# Side-chain changes in a nanobody against a Demequina TfoX/Sxy family protein

This site on a TfoX/Sxy family protein from Demequina posed a mixed chemical problem. Its strands and loops presented aromatic and sulfur-containing side chains close to a tail rich in lysine and arginine. A binder had to cover nonpolar surface while leaving charged groups either paired or in water.

Target sequence: MSTSPETIAYLLEQLEPLEASAKPMFGEYCLYFDDKVVGFVCDDTMLFSPTTASDGLPEAEAYPGSKMYRVVDADLLEDSQRLRDLVTATAALRPARKPRAKRPAKS

Starting nanobody (VHH) sequence: QLQLVESGGGLVQAGGSMRLSCAASGSISNYIMGWHRQAPGKQRELVAAIFTRSTDYDDSVKGRFTISRDNTKNTVYLQMNSLKVEDTAVYYCARGAFDEPGVWDYWGQGTQVTVSS

Modelled complex:
Amino acid sequence: MSTSPETIAYLLEQLEPLEASAKPMFGEYCLYFDDKVVGFVCDDTMLFSPTTASDGLPEAEAYPGSKMYRVVDADLLEDSQRLRDLVTATAALRPARKPRAKRPAKS
Amino acid sequence: QLQLVESGGGLVQAGGSMRLSCAASGSISNYIMGWHRQAPGKQRELVAAIFTRSTDYDDSVKGRFTISRDNTKNTVYLQMNSLKVEDTAVYYCARGAFDEPGVWDYWGQGTQVTVSS
Repeated sequence: MSTSPETIAYLLEQLEPLEASAKPMFGEYCLYFDDKVVGFVCDDTMLFSPTTASDGLPEAEAYPGSKMYRVVDADLLEDSQRLRDLVTATAALRPARKPRAKRPAKS
Repeated sequence: QLQLVESGGGLVQAGGSMRLSCAASGSISNYIMGWHRQAPGKQRELVAAIFTRSTDYDDSVKGRFTISRDNTKNTVYLQMNSLKVEDTAVYYCARGAFDEPGVWDYWGQGTQVTVSS
């Protein structure tokens, strides 16, 4: 399981002029836009974090036992305007980054 | 609520080896597990992390440290070889989620590693 740098380069090109970014994680990538996680690229496949923005897309696990993510198939990947719209809408629906929860004083 | 307990720290001579263990009170199978360290006067830093069978290391420890896990024992290990004085720190075990990168929800109490010249 891994994602090639060439896949990431192409994906980021499709998203221009959005200032999206990708950070490596365990041979895969995490995708960011507007300081939000919008999804992941796993096994060369872009996956949106689930929000109502991506309702109707096929679903898959990102890794064995994960929650379901929304899959970007080859046709969607080539539709750069729709891809940009989904990234933007997904980021808008993701919650603001929260402070880390305090460790409970008792368990 | 998950508890993480580190063990295995102590005093070791430069060039030596040491293995740290982190026992979890619950399943770690589908979580990122990481070893962090905090040297005196420095910020805590991620040293090594493991997710499923994939690992990631800080450049300063690549080739010298190995993170591993035993999911049947809910335990994470850090094998440290070729230790340097610069590796002196309190080492912490932590758990995170793949889909919340950089966020560590549970931490152990830490174990001191001291490398003498």

All structures and binding outcomes were computed, and none was checked by experiment. Residues were numbered sequentially along each chain, without an antibody numbering scheme. Every mutation was made in the binder, and each mutant was compared with the baseline, the best design up to that point.

## CDR1 and CDR2 around target F26

With F51V in CDR2, predicted affinity fell sharply. Binder F51 had rested against target F26 and Y63, whereas the valine mutant could not be placed reliably on the target. A short, branched side chain probably could not reach across these aromatic neighbours as the ring had. F51 was retained.

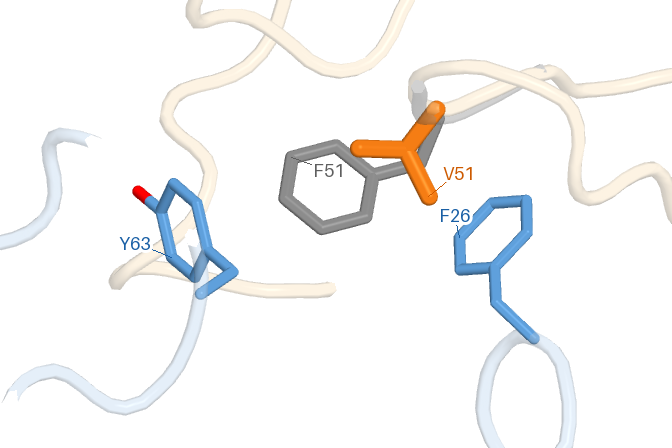
F51V laid onto the baseline pose, with the old side chain in gray, the new one in orange, and target F26 and Y63 in blue. In every panel, a dashed line is a polar contact in that particular model; a bond that most other predictions lack is treated as absent in the text.

I32V in CDR1 gave a better predicted binder and became the baseline. Valine kept the contact with target F26 despite being one carbon smaller, and the pose shifted. Binder F98 gained contact with target E28, and binder D99 now lay against target Y63 and hydrogen-bonded to it. Binder D56 left target F26, and D99 lost its salt bridge to target K67. The smaller side chain may have let the loops settle more favorably overall.

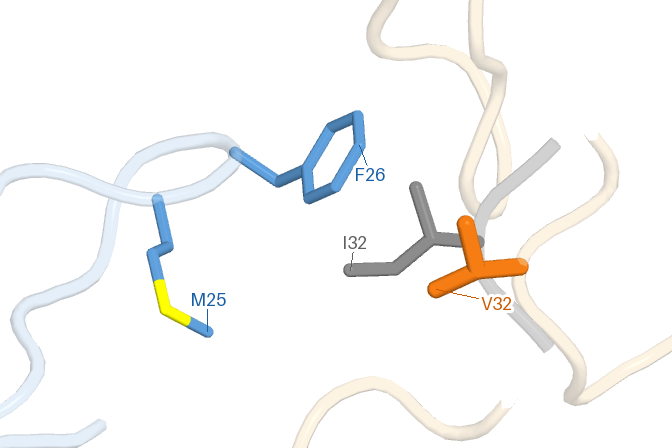
I32V beside target M25 and F26.

## The surface around target Y63

The CDR3 mutation D99E was predicted to destabilize the complex and was set aside. Aspartate had contacted target F40, Y63 and Y69, with hydrogen bonds to the tyrosines. Glutamate kept the F40 contact and the bond to Y69 but lost Y63. In the shifted pose, binder P101 met target C30 and binder D105 formed a salt bridge with target K98, apparently too little to offset the poorer fit of the longer acid.

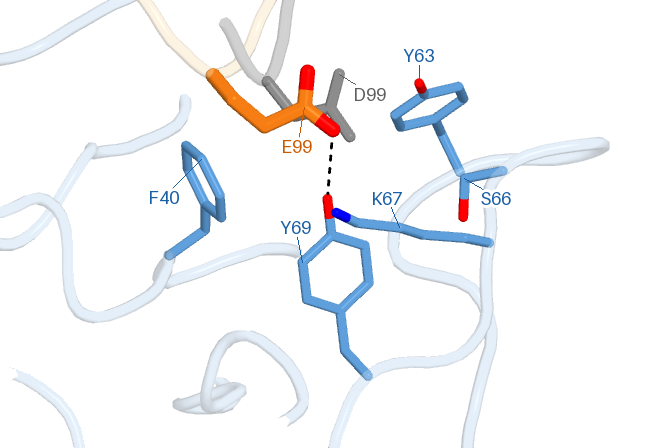
D99E with target F40, Y63, S66, K67 and Y69.

Combining T52F with D99E raised predicted affinity, and both mutations were carried forward. Binder T52 in CDR2 had made no consistent contact, but phenylalanine lay against target Y63 and P64. Binder E99 now touched target F40 and Y63 and hydrogen-bonded to the latter. Because D99E alone had been unfavorable, the gain was attributable to T52F, most likely through the ring covering the tyrosine and proline surfaces.

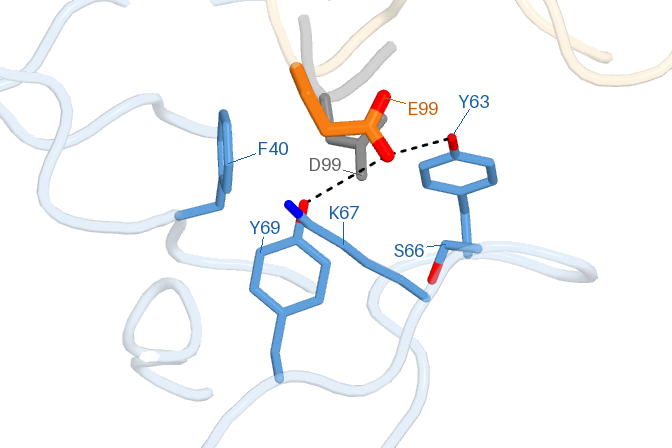
D99E in the double mutant, with target F40, Y63, S66, K67 and Y69.

## CDR1 and CDR3 facing the target loops

N30M in CDR1 produced a much poorer predicted binder. Asparagine had only grazed target Y63, P64 and G65. Methionine reached target K67 instead, the pose moved, and binder F52 lost contact with target P64. A long nonpolar side chain seemed to disturb the fit along this loop, and N30 stayed.

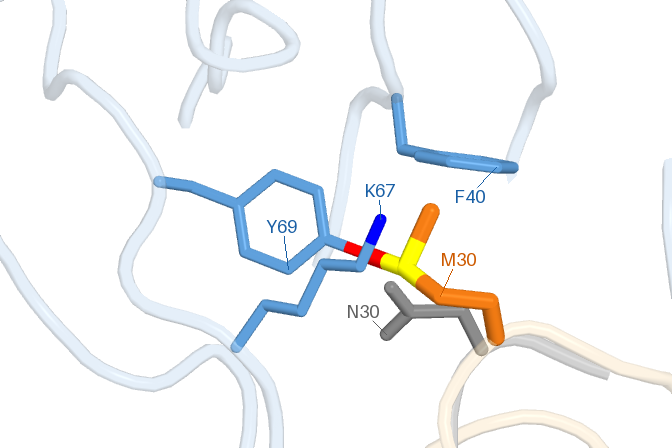
N30M with target F40, K67 and Y69, the old binder laid onto the new pose.

Together, E100L and V103P were predicted to diminish binding greatly, and neither was kept. Binder E100 and V103 had both contacted target K98, with the glutamate forming a salt bridge, and the mutant had no dependable bound arrangement. Leucine removed the charge, while proline could have constrained the CDR3 backbone. Their effects could not be separated.

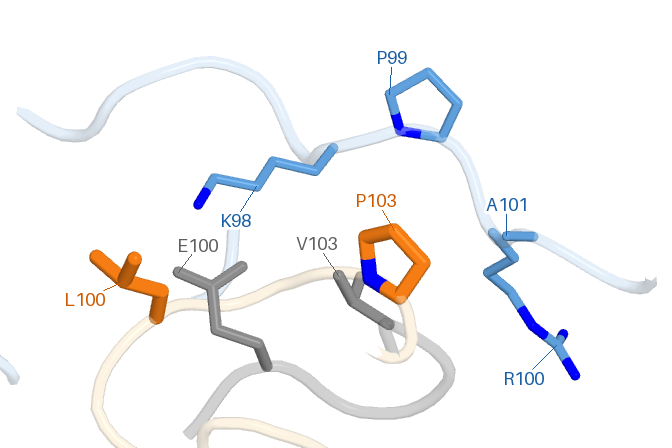
E100L and V103P laid onto the baseline pose, with target K98, P99, R100 and A101.

N30I lowered predicted affinity steeply and was dropped. The light contact of asparagine with target Y63, P64 and G65 gave way to an uncertain placement of the whole binder. Alongside the methionine result, this suggested that the position suited a compact polar residue better than a hydrophobic one.

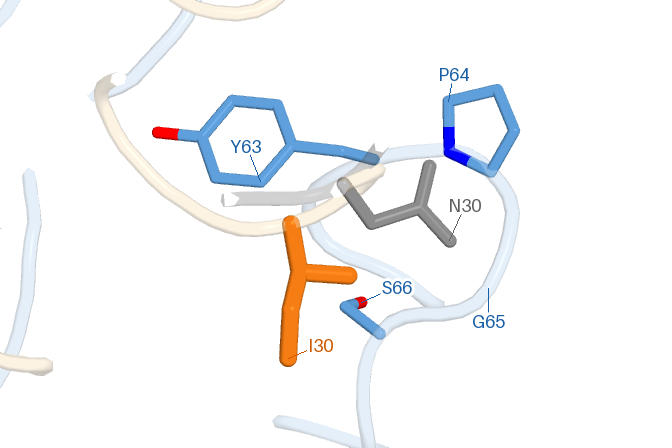
N30I beside target Y63, P64, G65 and S66.

## CDR2 between target F26 and Y63

F51I was predicted to destabilize the complex severely, so phenylalanine remained. The ring had contacted target F26 and Y63, and no credible binding geometry emerged without it. Isoleucine is larger than valine and strongly hydrophobic, which implied that this position needed aromatic shape or reach as well as nonpolar character.

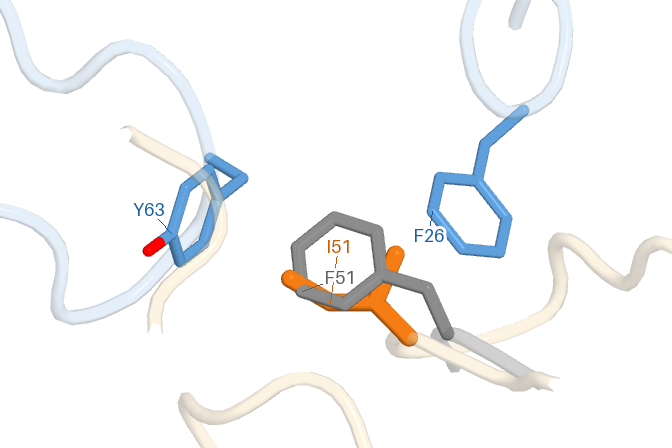
F51I with target F26 and Y63.

## CDR3 at the basic tail and the strands

W104Y was predicted to boost binding and entered the baseline. Tryptophan had only brushed target A101, and tyrosine made no persistent target contact in this mutant. The contacts did not explain the advantage of the smaller, more polar ring.

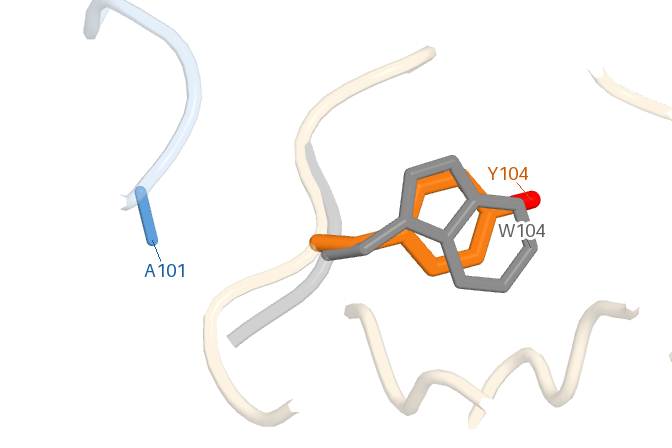
W104Y near target A101.

With E100W, predicted affinity fell. Tryptophan still lay against target K98 but could not form the salt bridge that glutamate had made. Contact with the lysine was apparently worth less without charge pairing, and binder E100 was kept.

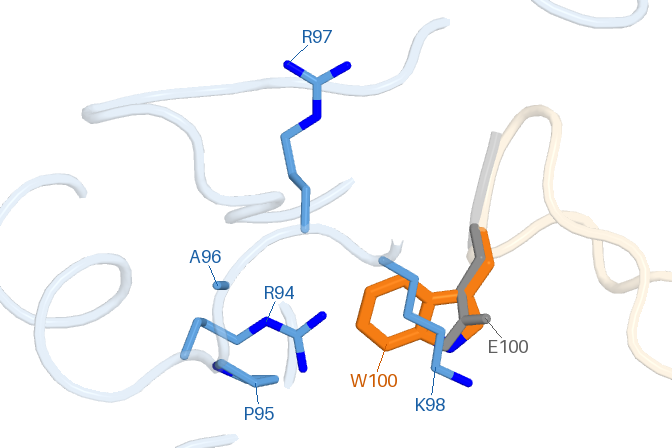
E100W beside target residues R94 through K98.

The F98I mutant was a far poorer predicted binder and was discarded. Binder F98 had sat among target M25, E28, F40, C42 and Y63, and with isoleucine the complex could not be modelled with confidence. The broad, flat ring probably filled this largely nonpolar patch in a way that a branched aliphatic chain could not.

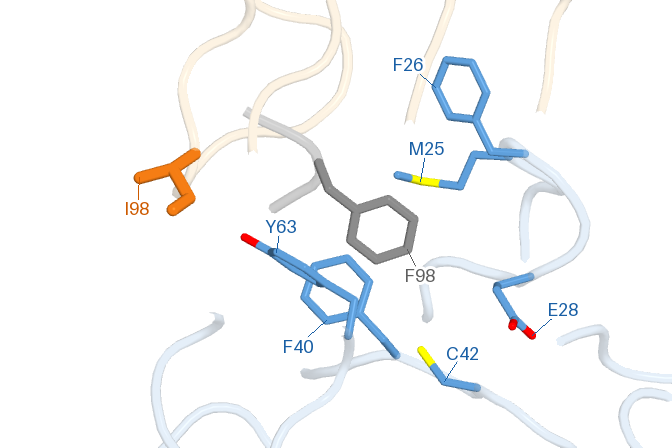
F98I laid onto the baseline pose, with target M25, F26, E28, F40, C42 and Y63.

## CDR1 and CDR2 at target P64 and F26

N30I was tested on the baseline that now carried Y104, and predicted affinity again fell sharply. As before, replacing the asparagine that skimmed target Y63, P64 and G65 left no trustworthy pose. N30 was retained, and its sensitivity showed that a position with little contact was not necessarily free to vary.

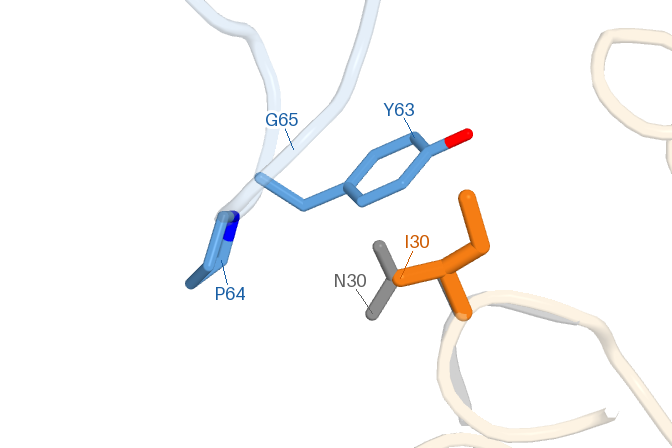
N30I laid onto the baseline pose, with target Y63, P64 and G65.

F52Y was predicted to diminish binding and was not adopted. Tyrosine preserved the contacts with target Y63 and P64 and added a hydrogen bond to the P64 backbone, so the contacts alone did not account for the loss. Removing water from the hydroxyl may have cost more than the new bond returned.

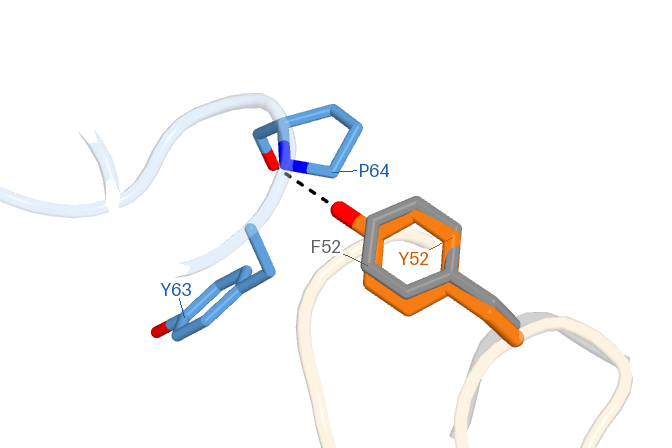
F52Y with target Y63 and P64.

V32Y made the nanobody a much poorer predicted binder. Valine had fitted against target F26, but the tyrosine mutant found no well-defined position on the target. Since valine had also outperformed isoleucine, limited space was a plausible explanation. Binder V32 stayed.

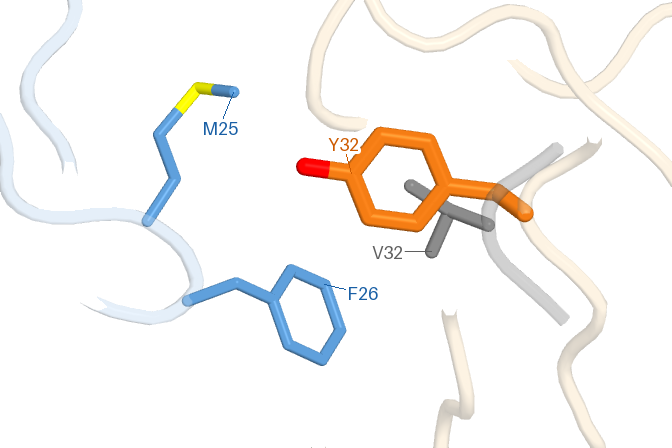
V32Y beside target M25 and F26.

## The CDR2 and CDR3 faces together

The pair F52S and E100Y was predicted to destabilize the complex strongly and was rejected. Serine lost the contacts with target Y63 and P64, while tyrosine touched target K98 without a salt bridge. Binder D56 regained target F26, and binder F98 lost target E28. Both the missing ring and the missing charge could have contributed, though neither mutation was tested alone.

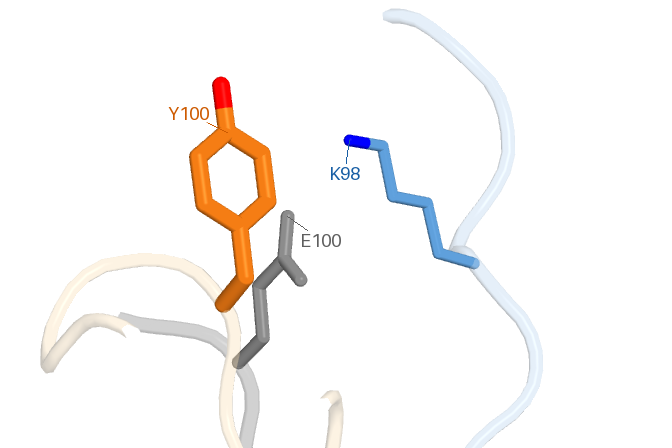
E100Y in the double mutant, beside target K98.

When F52V was combined with D105M, predicted affinity dropped steeply and the baseline stood. Valine did not maintain the contacts with target Y63 and P64, and binder position 105 had no steady partner before or after. Binder D56 and W107 gained target F26 and P104, respectively, while binder F98 and E99 lost target E28 and F40. Loss of the CDR2 ring fitted the earlier pattern, but an effect of D105M could not be excluded.

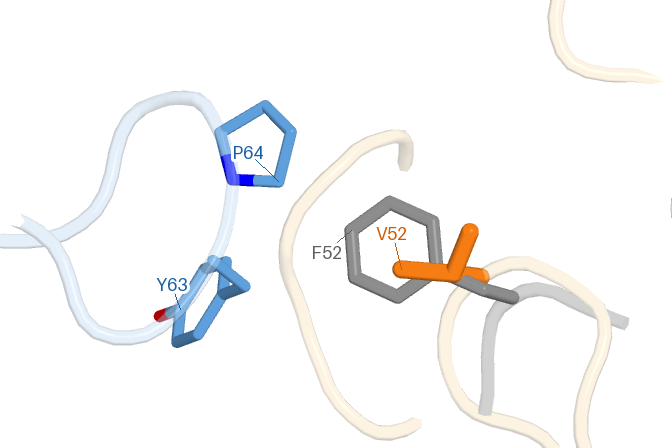
F52V in the double mutant, with target Y63 and P64.

T55A and A97R together were predicted to stabilize the complex, and both were kept. Neither original residue had consistently contacted the target. Binder A55 only brushed target F26, and binder R97 had no stable partner. Elsewhere, binder N30 gained a hydrogen bond to the target P64 backbone, and binder D56 settled against target F26 and bonded to its backbone. Binder E99 lost its contact with target F40 and a hydrogen bond to target Y69. The benefit may have been indirect, through loop positioning, and could not be assigned to either mutation.

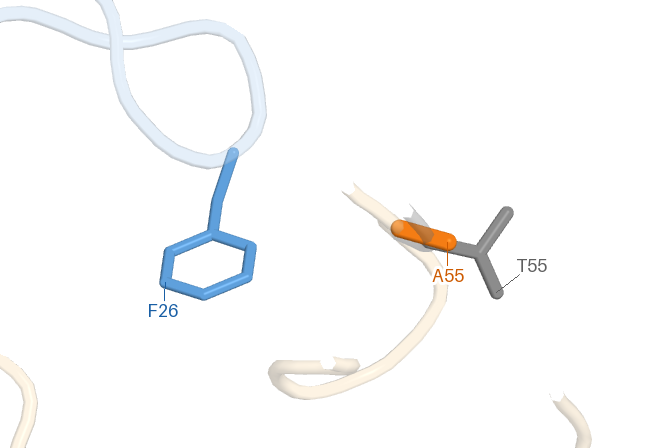
T55A in the double mutant, near target F26.

## The interface as a whole

The best design carried I32V, T52F, T55A, A97R, D99E and W104Y. It was a far better predicted binder than the starting nanobody, and its interface was modelled with confidence.

Final sequence: QLQLVESGGGLVQAGGSMRLSCAASGSISNYVMGWHRQAPGKQRELVAAIFFRSADYDDSVKGRFTISRDNTKNTVYLQMNSLKVEDTAVYYCARGRFEEPGVYDYWGQGTQVTVSS

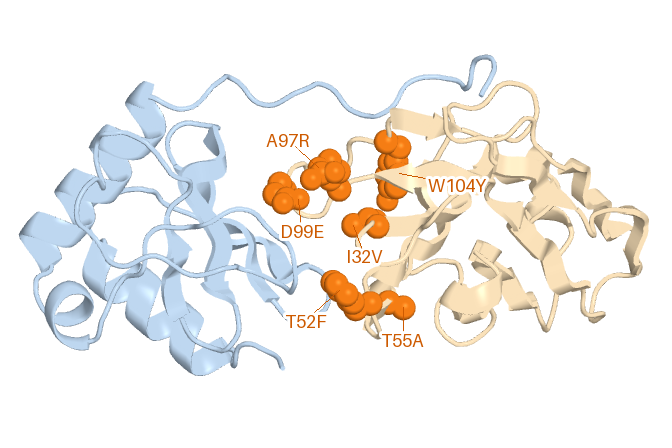
The final complex, with the target in pale blue, the binder in pale orange, and side chains that differ from the start as orange spheres.

The predictions favored an interface built on phenylalanines. Binder F51 spanned target F26 and Y63, binder F52 covered target Y63 and P64, and binder F98 sat among target M25, F26, F40, C42 and Y63. Beside these rings, the preferred binder residues were a small valine at 32, against target F26, and a polar asparagine at 30, bonded to the target P64 backbone. An acid at binder position 100 suited target K98.

Other contacts completed the modelled interface, although their individual value was less clear. Binder S54 and D56 hydrogen-bonded to the target F26 backbone, binder E99 bonded to target Y63, and binder P101 touched target M25 and C30. Binder Y104, which was preferred to tryptophan, joined framework residues R44, Y92 and W107 along the target tail from A101 to P104.

The predictions disfavored branched aliphatic replacements at binder positions 51 and 98, an added hydroxyl at 52, bulk at 32 and hydrophobic residues at 30. Every mutant that removed the ring at 52 or the charge at 100 also fared worse. Overall, they favored flat nonpolar rings on the target's aromatic surface, compact neighbours around those rings, and polar groups paired with its loop backbones and lysine.